User: The target is a DUF3168 domain-containing protein from Actinomycetes: MNTAREPFAHDAVLVLDPDGDENAPGGAITVALCGSWTHEPPCPLAPHHTRVHRHGSEVVLRLLFAADPADEPRVRRLVDDVLARGWGDTPEGSRTTWQLIESGPSPVDFAEQDHAQRLTRS

The starting nanobody, numbered sequentially like the target, is: DVQLVESGGGLVQAGGSLGLSCAASGTIIDGKIMGWYRQAPGKQREMVATSLFIGRTLYADSAKGRFTISRDNAKNTVYLQMNSLKPEDTAVYYCNYYSNTVVGPGKDYWGQGTQVTVSS

Co-folded model of the target and the binder:
Amino acid sequence: MNTAREPFAHDAVLVLDPDGDENAPGGAITVALCGSWTHEPPCPLAPHHTRVHRHGSEVVLRLLFAADPADEPRVRRLVDDVLARGWGDTPEGSRTTWQLIESGPSPVDFAEQDHAQRLTRS
Amino acid sequence: DVQLVESGGGLVQAGGSLGLSCAASGTIIDGKIMGWYRQAPGKQREMVATSLFIGRTLYADSAKGRFTISRDNAKNTVYLQMNSLKPEDTAVYYCNYYSNTVVGPGKDYWGQGTQVTVSS
């Protein structure tokens, strides 16, 4: 059967600057995967969606992305590299910094299955 | 459905130790954020320990150095080892799974809790 894109998930835990924009890590991922903030959907390499959640003094970032399985390692490396870099800019040009605590692959959650399949068709 | 079942609570003297277990079903805990919370009478539920998705752990200040969270992915079970217990540790202890998804708000799943009572 034809299996061009499959869904994947990736998690990260970060410590943001207290005044930092919690959306900056997700934006940095989008720039790394798609080339710019202004890139219109779909992202050619990996259509994706990020969500950020505060948990205690940390921020938990979840990434759901669709990619050719052969590209999965490349996508994860780009994500890990930009998160390890420890900064991202807003479209307005202000910079948020953070410290990466953990990042790595995780399974797609059952609740995400419909969204994940939509990403594979983007 | 996700279910979390705690066990191991009981009565213990101050300075003693107690190990709690949380058996999970309806989800696989490997790669998930799991935690232990507690609620004393008249107080709000508070975080005690959290195990992040690949094994990094976080502790409340009141628990650092005395409590250890761990997991056994093969048994789908999370543990809380509590040492040097104090009367202030008396509470109902709850196992927690936090659903971290990209669709909608996050959701906490809770066990029914297990009572820990520390006598002086």

Advisor: All structures and binding changes here are computed predictions, not lab measurements.

User: The first trial combines D30S and Y98F. Binder D30 has no steady contact, while Y98 in CDR3 packs on target H53. How does predicted affinity change?

Advisor: Predicted affinity rises, and this becomes the template, the design that further mutations build on. F98 keeps target H53 and adds V60, while S30 stays unengaged. Dropping the hydroxyl may suit the nonpolar valine, though either mutation could be responsible.

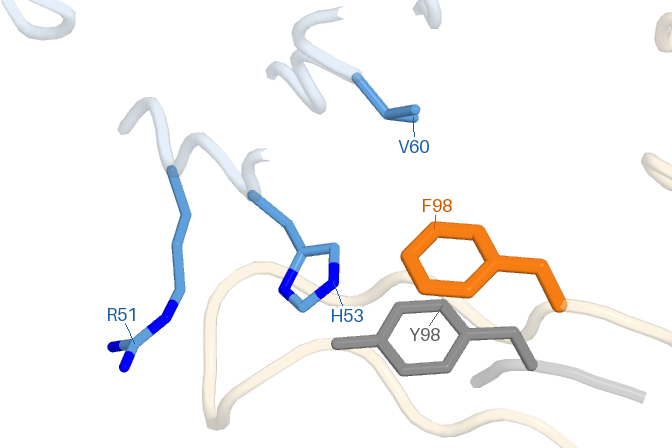
Y98F beside target R51, H53 and V60, with the old side chain gray, the new one orange and target residues blue. Throughout, dashed lines are the polar contacts of just the one model drawn; the discussion ignores those that don't recur across predictions.

User: Binder P105 in CDR3 only grazes target R51. Does P105A weaken the interaction?

Advisor: Yes, the predicted interaction weakens, so proline stays. Alanine grazes the same residue, but binder N100 loses its backbone hydrogen bond to target R62. Proline's rigidity may help shape the loop.

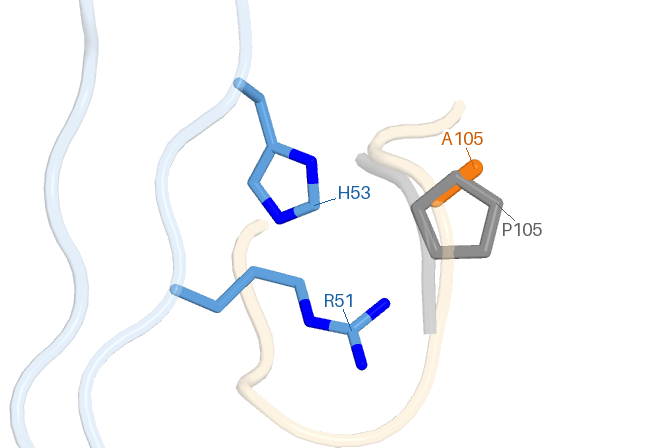
P105A with target R51 and H53.

User: Binder L52 in CDR2 packs on target V13 and E102, and N100 lies against target V60 and R62. Is the binder improved by L52D with N100D?

Advisor: It appears not; predicted binding is far worse, with no reliable pose. Both mutations put negative charge beside a valine, and D52 could also repel target E102. Neither is kept.

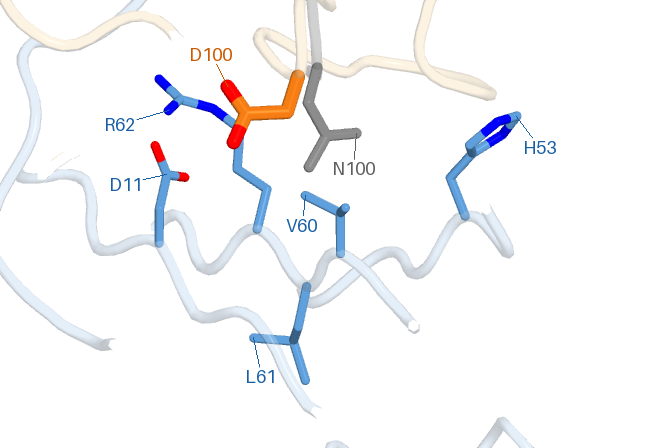
N100D laid onto the template's pose, with target D11, H53, V60, L61 and R62.

User: Binder N100 also has that backbone bond to target R62. What does N100L do to predicted affinity?

Advisor: Predicted affinity rises, giving a new template. Leucine packs across target R51, H53, V60 and R62. Covering the valine and the nonpolar parts of its neighbours probably outweighs the lost bond.

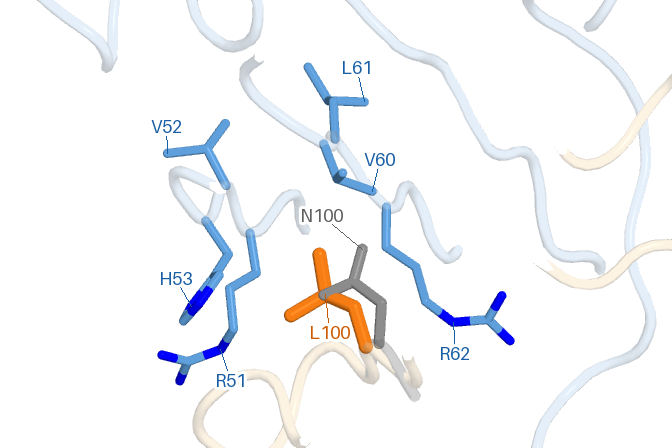
N100L with target R51, V52, H53, V60, L61 and R62.

User: Binder F53 in CDR2 covers target D11, A12, V13, E102 and S103, with a backbone hydrogen bond to E102. Does F53P weaken the interaction?

Advisor: Yes, the predicted loss is large, so F53 stays. Proline merely brushes target D11, the pose shifts, and binder residues 54 to 56 lose their backbone bonds to target E102. Proline has neither an aromatic ring nor a backbone NH, so it likely disrupts both packing and bonding along this strand.

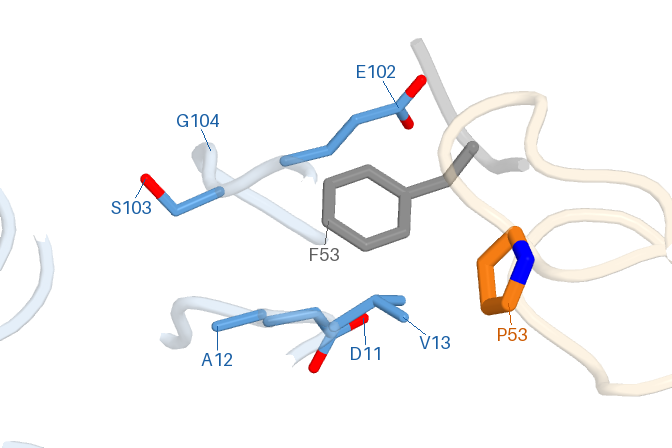
F53P with target D11, A12, V13, E102, S103 and G104.

User: Binder T57 in CDR2 has no steady contact, and G106 in CDR3 just reaches target H53. Do T57A and G106A improve the binder?

Advisor: The predictions suggest so, and both join the template. A106 packs on target H53, A57 stays unengaged, and binder T101 replaces V102 in a backbone bond to target R51. The added methyl at 106 may fill a gap, but this trial cannot separate the mutations.

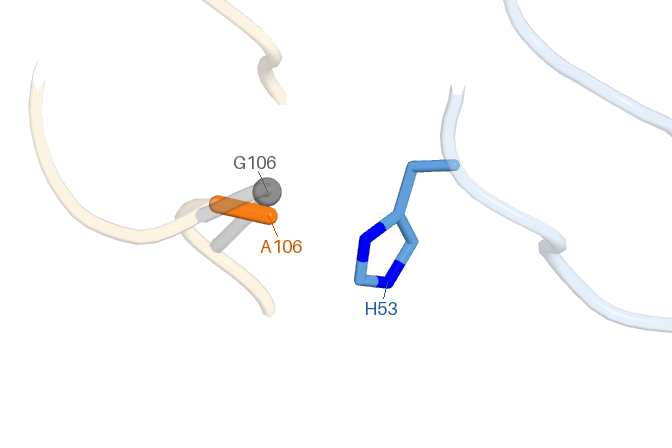
G106A with target H53.

User: In CDR3, binder N96 skims target H55, and G104 makes a backbone hydrogen bond to target R51. How does predicted affinity respond to N96K with G104V?

Advisor: Predicted affinity falls steeply, and neither is kept. K96 finds no steady partner, and V104 loses the bond, only brushing target R51 and A111. The loop may need glycine's flexibility, though lysine could also be costly.

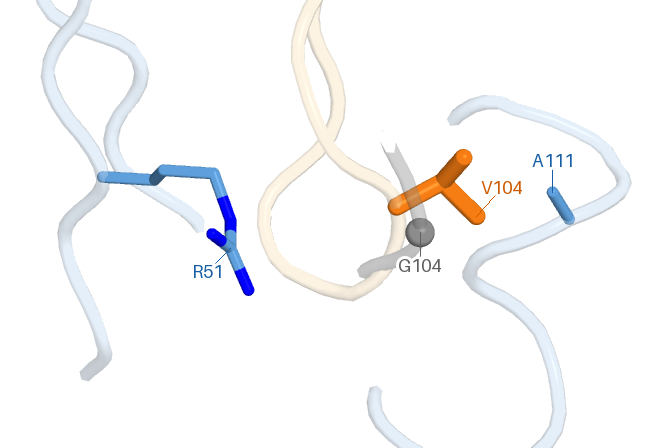
G104V with target R51 and A111.

User: Does N96Y weaken the interaction, given how lightly binder N96 meets target H55?

Advisor: Yes, the modelled interaction weakens, so N96 stays. Tyrosine both packs on target H55 and hydrogen-bonds to it, so the contacts don't explain the loss.

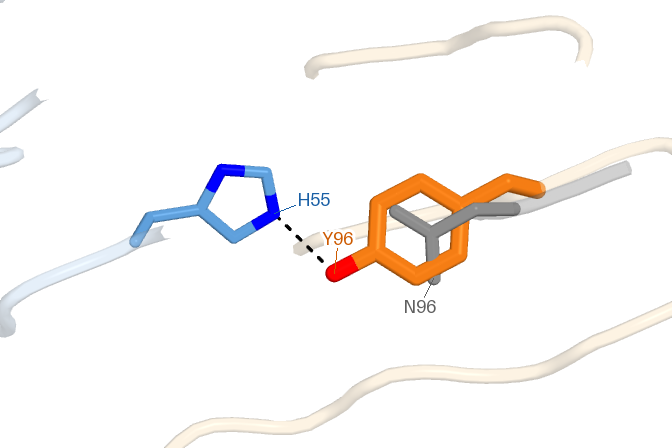
N96Y with target H55.

User: Binder L100 now spans target R51, V52, H53, V60 and R62, while D108 in CDR3 grazes target H55. Is L100M with D108A an improvement?

Advisor: It appears not; predicted binding worsens, and the template stands. Methionine keeps those contacts and adds target L61, but A108 has no steady contact and binder V103 leaves target A111. Methionine's flexibility or the missing charge could be the cost.

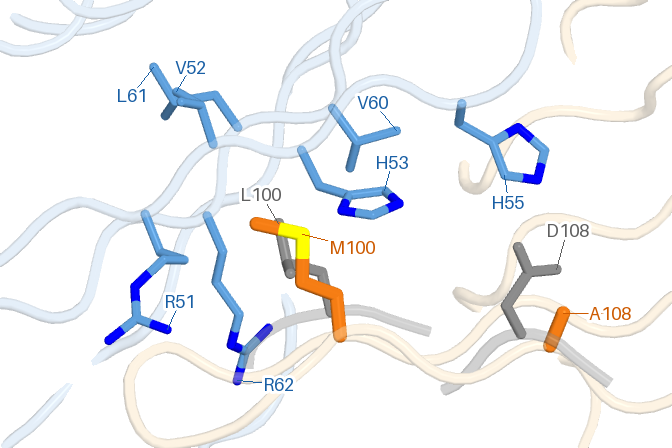
L100M and D108A with target R51, V52, H53, H55, V60, L61 and R62.

User: Binder I33 in CDR1 packs on target V60, as L100 does. Describe the predicted effect of I33E with L100V.

Advisor: Predicted affinity drops sharply, no dependable pose emerges, and both are discarded. A charge beside target V60 and a shorter side chain at 100 could each spoil the nonpolar packing.

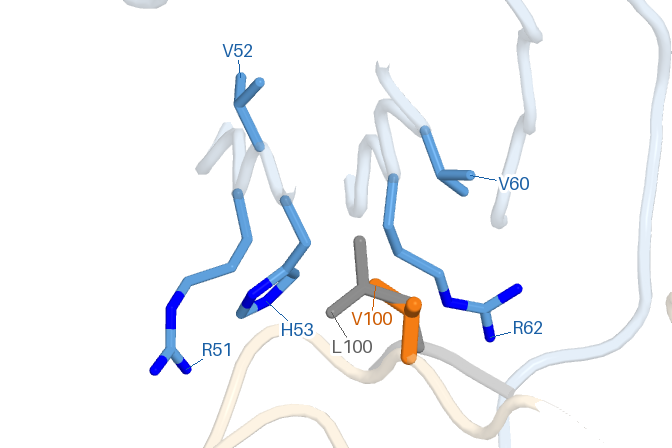
L100V with target R51, V52, H53, V60 and R62.

User: L100N restores asparagine where leucine covers the patch around target V60. Does it weaken the interaction?

Advisor: Yes, greatly, according to the prediction, so leucine stays. Asparagine hydrogen-bonds to target H53 but packs only on V60, and binder T101 loses its bond to target R51. A polar contact seems a poor trade for broad packing here.

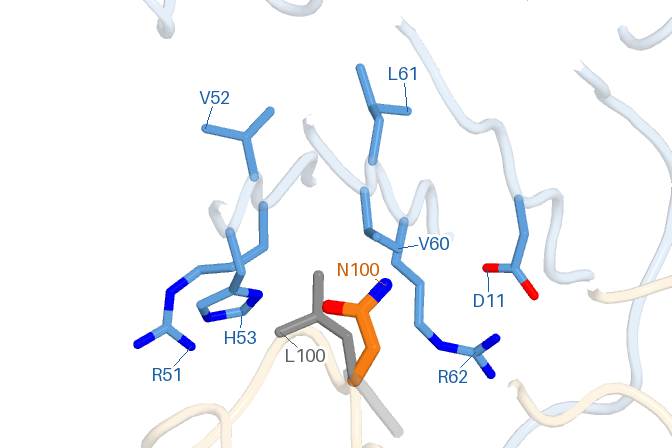
L100N with target D11, R51, V52, H53, V60, L61 and R62.

User: Next to binder L100 and its patch, T101 packs on target D109 and E112 and makes a backbone bond to R51. Do L100G and T101P improve the binder?

Advisor: It appears not; predicted binding is much worse, the pose is uncertain, and neither is kept. Glycine removes the packing side chain and proline constrains the backbone, so either could unsettle CDR3.

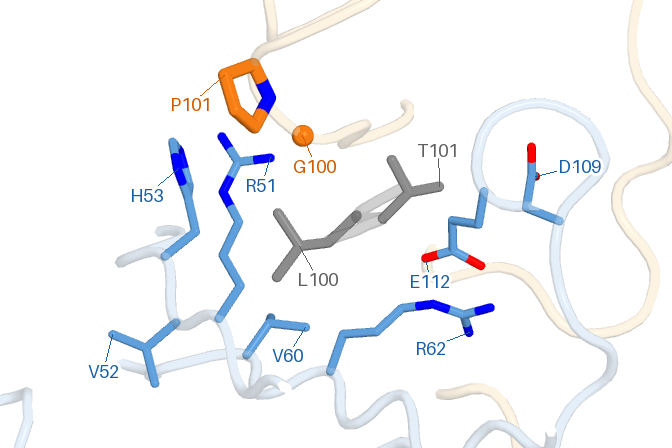
T101P and L100G laid onto the template's pose, with target R51, V52, H53, V60, R62, D109 and E112.

User: Binder F53 covers target D11 to V13, E102 and S103, and F98 packs on target H53, H55 and V60. What happens to predicted affinity with F53L and F98W?

Advisor: Predicted affinity falls a long way, without a trustworthy pose, so both phenylalanines stay. Leucine may underfill one site or tryptophan crowd the other, suggesting that shape matters as well as hydrophobicity.

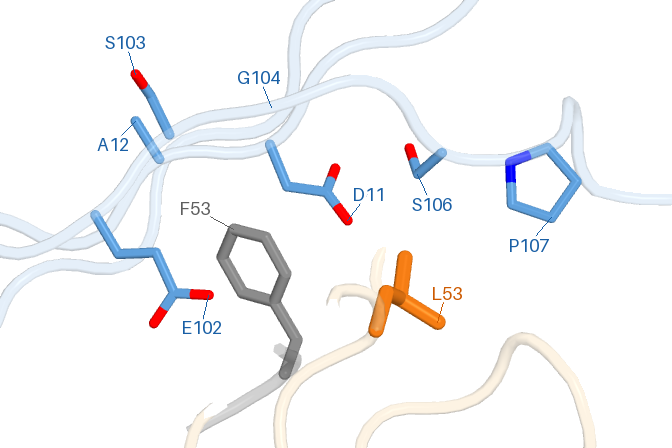
F53L with target D11, A12, E102, S103, G104, S106 and P107.

User: Binder L100 and A106 both pack on target H53. Does L100N with A106G weaken the interaction?

Advisor: Yes, the predicted interaction weakens, though less than with L100N alone, and the template stands. N100 packs on target V60 and R62, and both N100 and the G106 backbone hydrogen-bond to target H53. Glycine may help accommodate asparagine without making up for leucine.

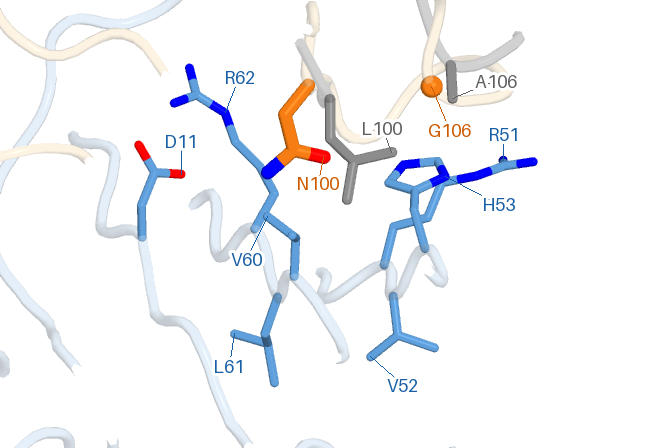
L100N and A106G with target D11, R51, V52, H53, V60, L61 and R62.

User: Binder I29 in CDR1 has no steady contact, while I54 packs on target E102 and bonds to it through the backbone. Is the binder improved by I29Y with I54L?

Advisor: It appears so in the predictions, and this is the new template. L54 keeps the same contacts, and Y29 only brushes target D109. Binder S30 now packs on target P107 and hydrogen-bonds to D109, while F53 loses packing on target A12, E102 and S103. Engaging CDR1 may explain the gain, though neither mutation is tested alone.

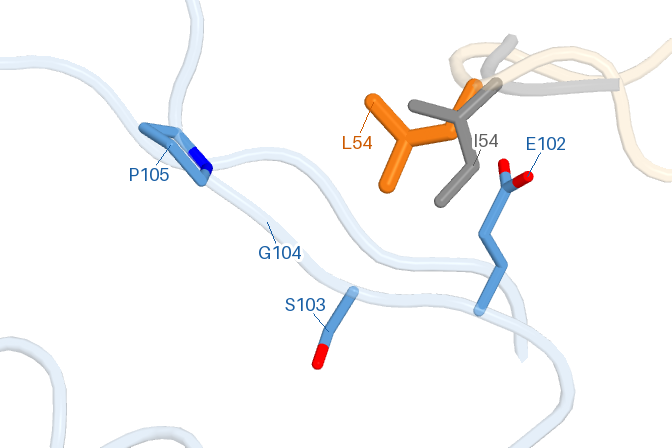
I54L with target E102, S103, G104 and P105.

User: Binder L52 packs on target V13 and E102, and A106 on target H53. How do L52M and A106G change predicted affinity?

Advisor: Predicted affinity falls, and neither is kept. M52 retains leucine's partners, and G106 swaps packing for a backbone bond to target H53. Binder K32 gains a salt bridge to target D11, but hydrogen bonds from binder S30 to target D109 and binder N96 to target H55 disappear. Those losses may outweigh the gain.

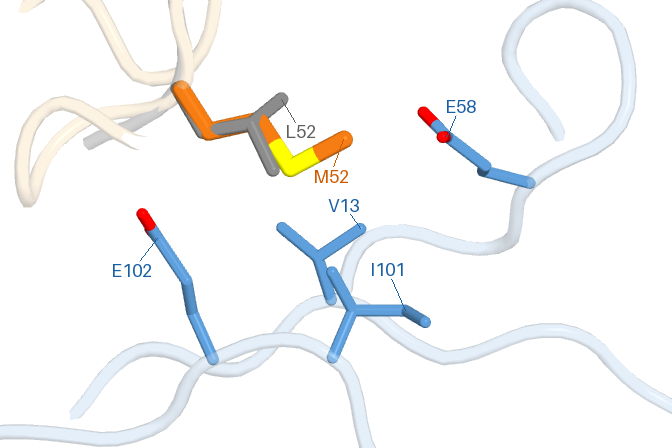
L52M with target V13, E58, I101 and E102.

User: Binder L58 in CDR2 lightly touches target E58 and I101, and T101 packs on target D109 and E112. Does L58Y with T101S weaken the interaction?

Advisor: Yes, the predicted interaction weakens, leaving the template unchanged. Y58 hydrogen-bonds to target E58 and S101 to target E112, but S101 no longer packs on D109, and binder R56 loses its bond to the backbone of target I101. The new polar contacts may not repay these losses.

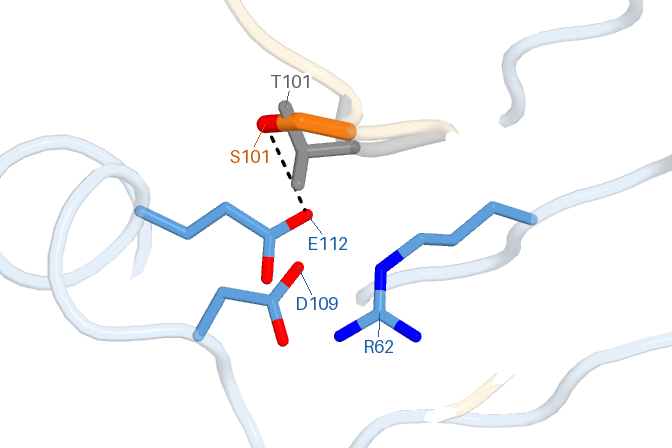
T101S with target R62, D109 and E112.

User: Which design is best overall?

Advisor: The template carrying I29Y, D30S, I54L, T57A, Y98F, N100L and G106A has a confidently modelled interface and is predicted to bind far better than the start: DVQLVESGGGLVQAGGSLGLSCAASGTIYSGKIMGWYRQAPGKQREMVATSLFLGRALYADSAKGRFTISRDNAKNTVYLQMNSLKPEDTAVYYCNYFSLTVVGPAKDYWGQGTQVTVSS

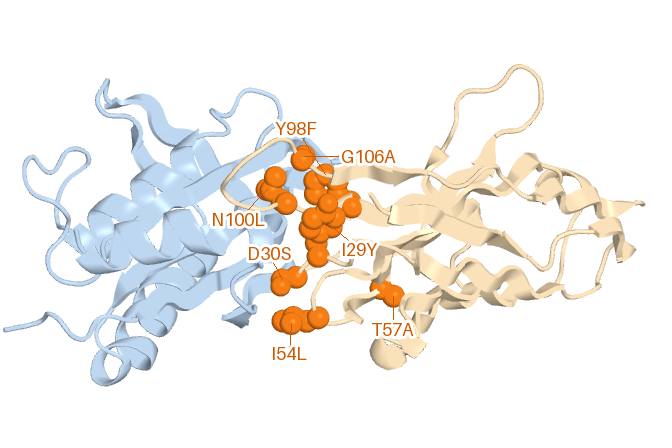
The final complex, with the target pale blue, the binder pale orange and side chains that differ from the start as orange spheres.

User: What does this target want from a binder?

Advisor: The predictions favor nonpolar coverage of the target strands around R51, H53, V60 and R62. Leucine at binder position 100 has the clearest support, alongside F98 and a small A106. Binder T101, V102 and V103 extend the interface to the target helix around E112, though the valines are untested. Proline is favored at binder position 105, and possibly glycine at 104.

In CDR2, the predictions favor hydrophobic L52 and aromatic F53 against target V13, with backbone hydrogen bonds to target E102. In CDR1, small polar S30 can bond to target D109.

They disfavor proline at binder position 53, tyrosine at 96 and asparagine at 100. Acidic residues at 33, 52 or 100 also look risky, although they appear only in paired mutations. Extra hydrogen bonds do not reliably raise predicted affinity, especially when they replace close packing.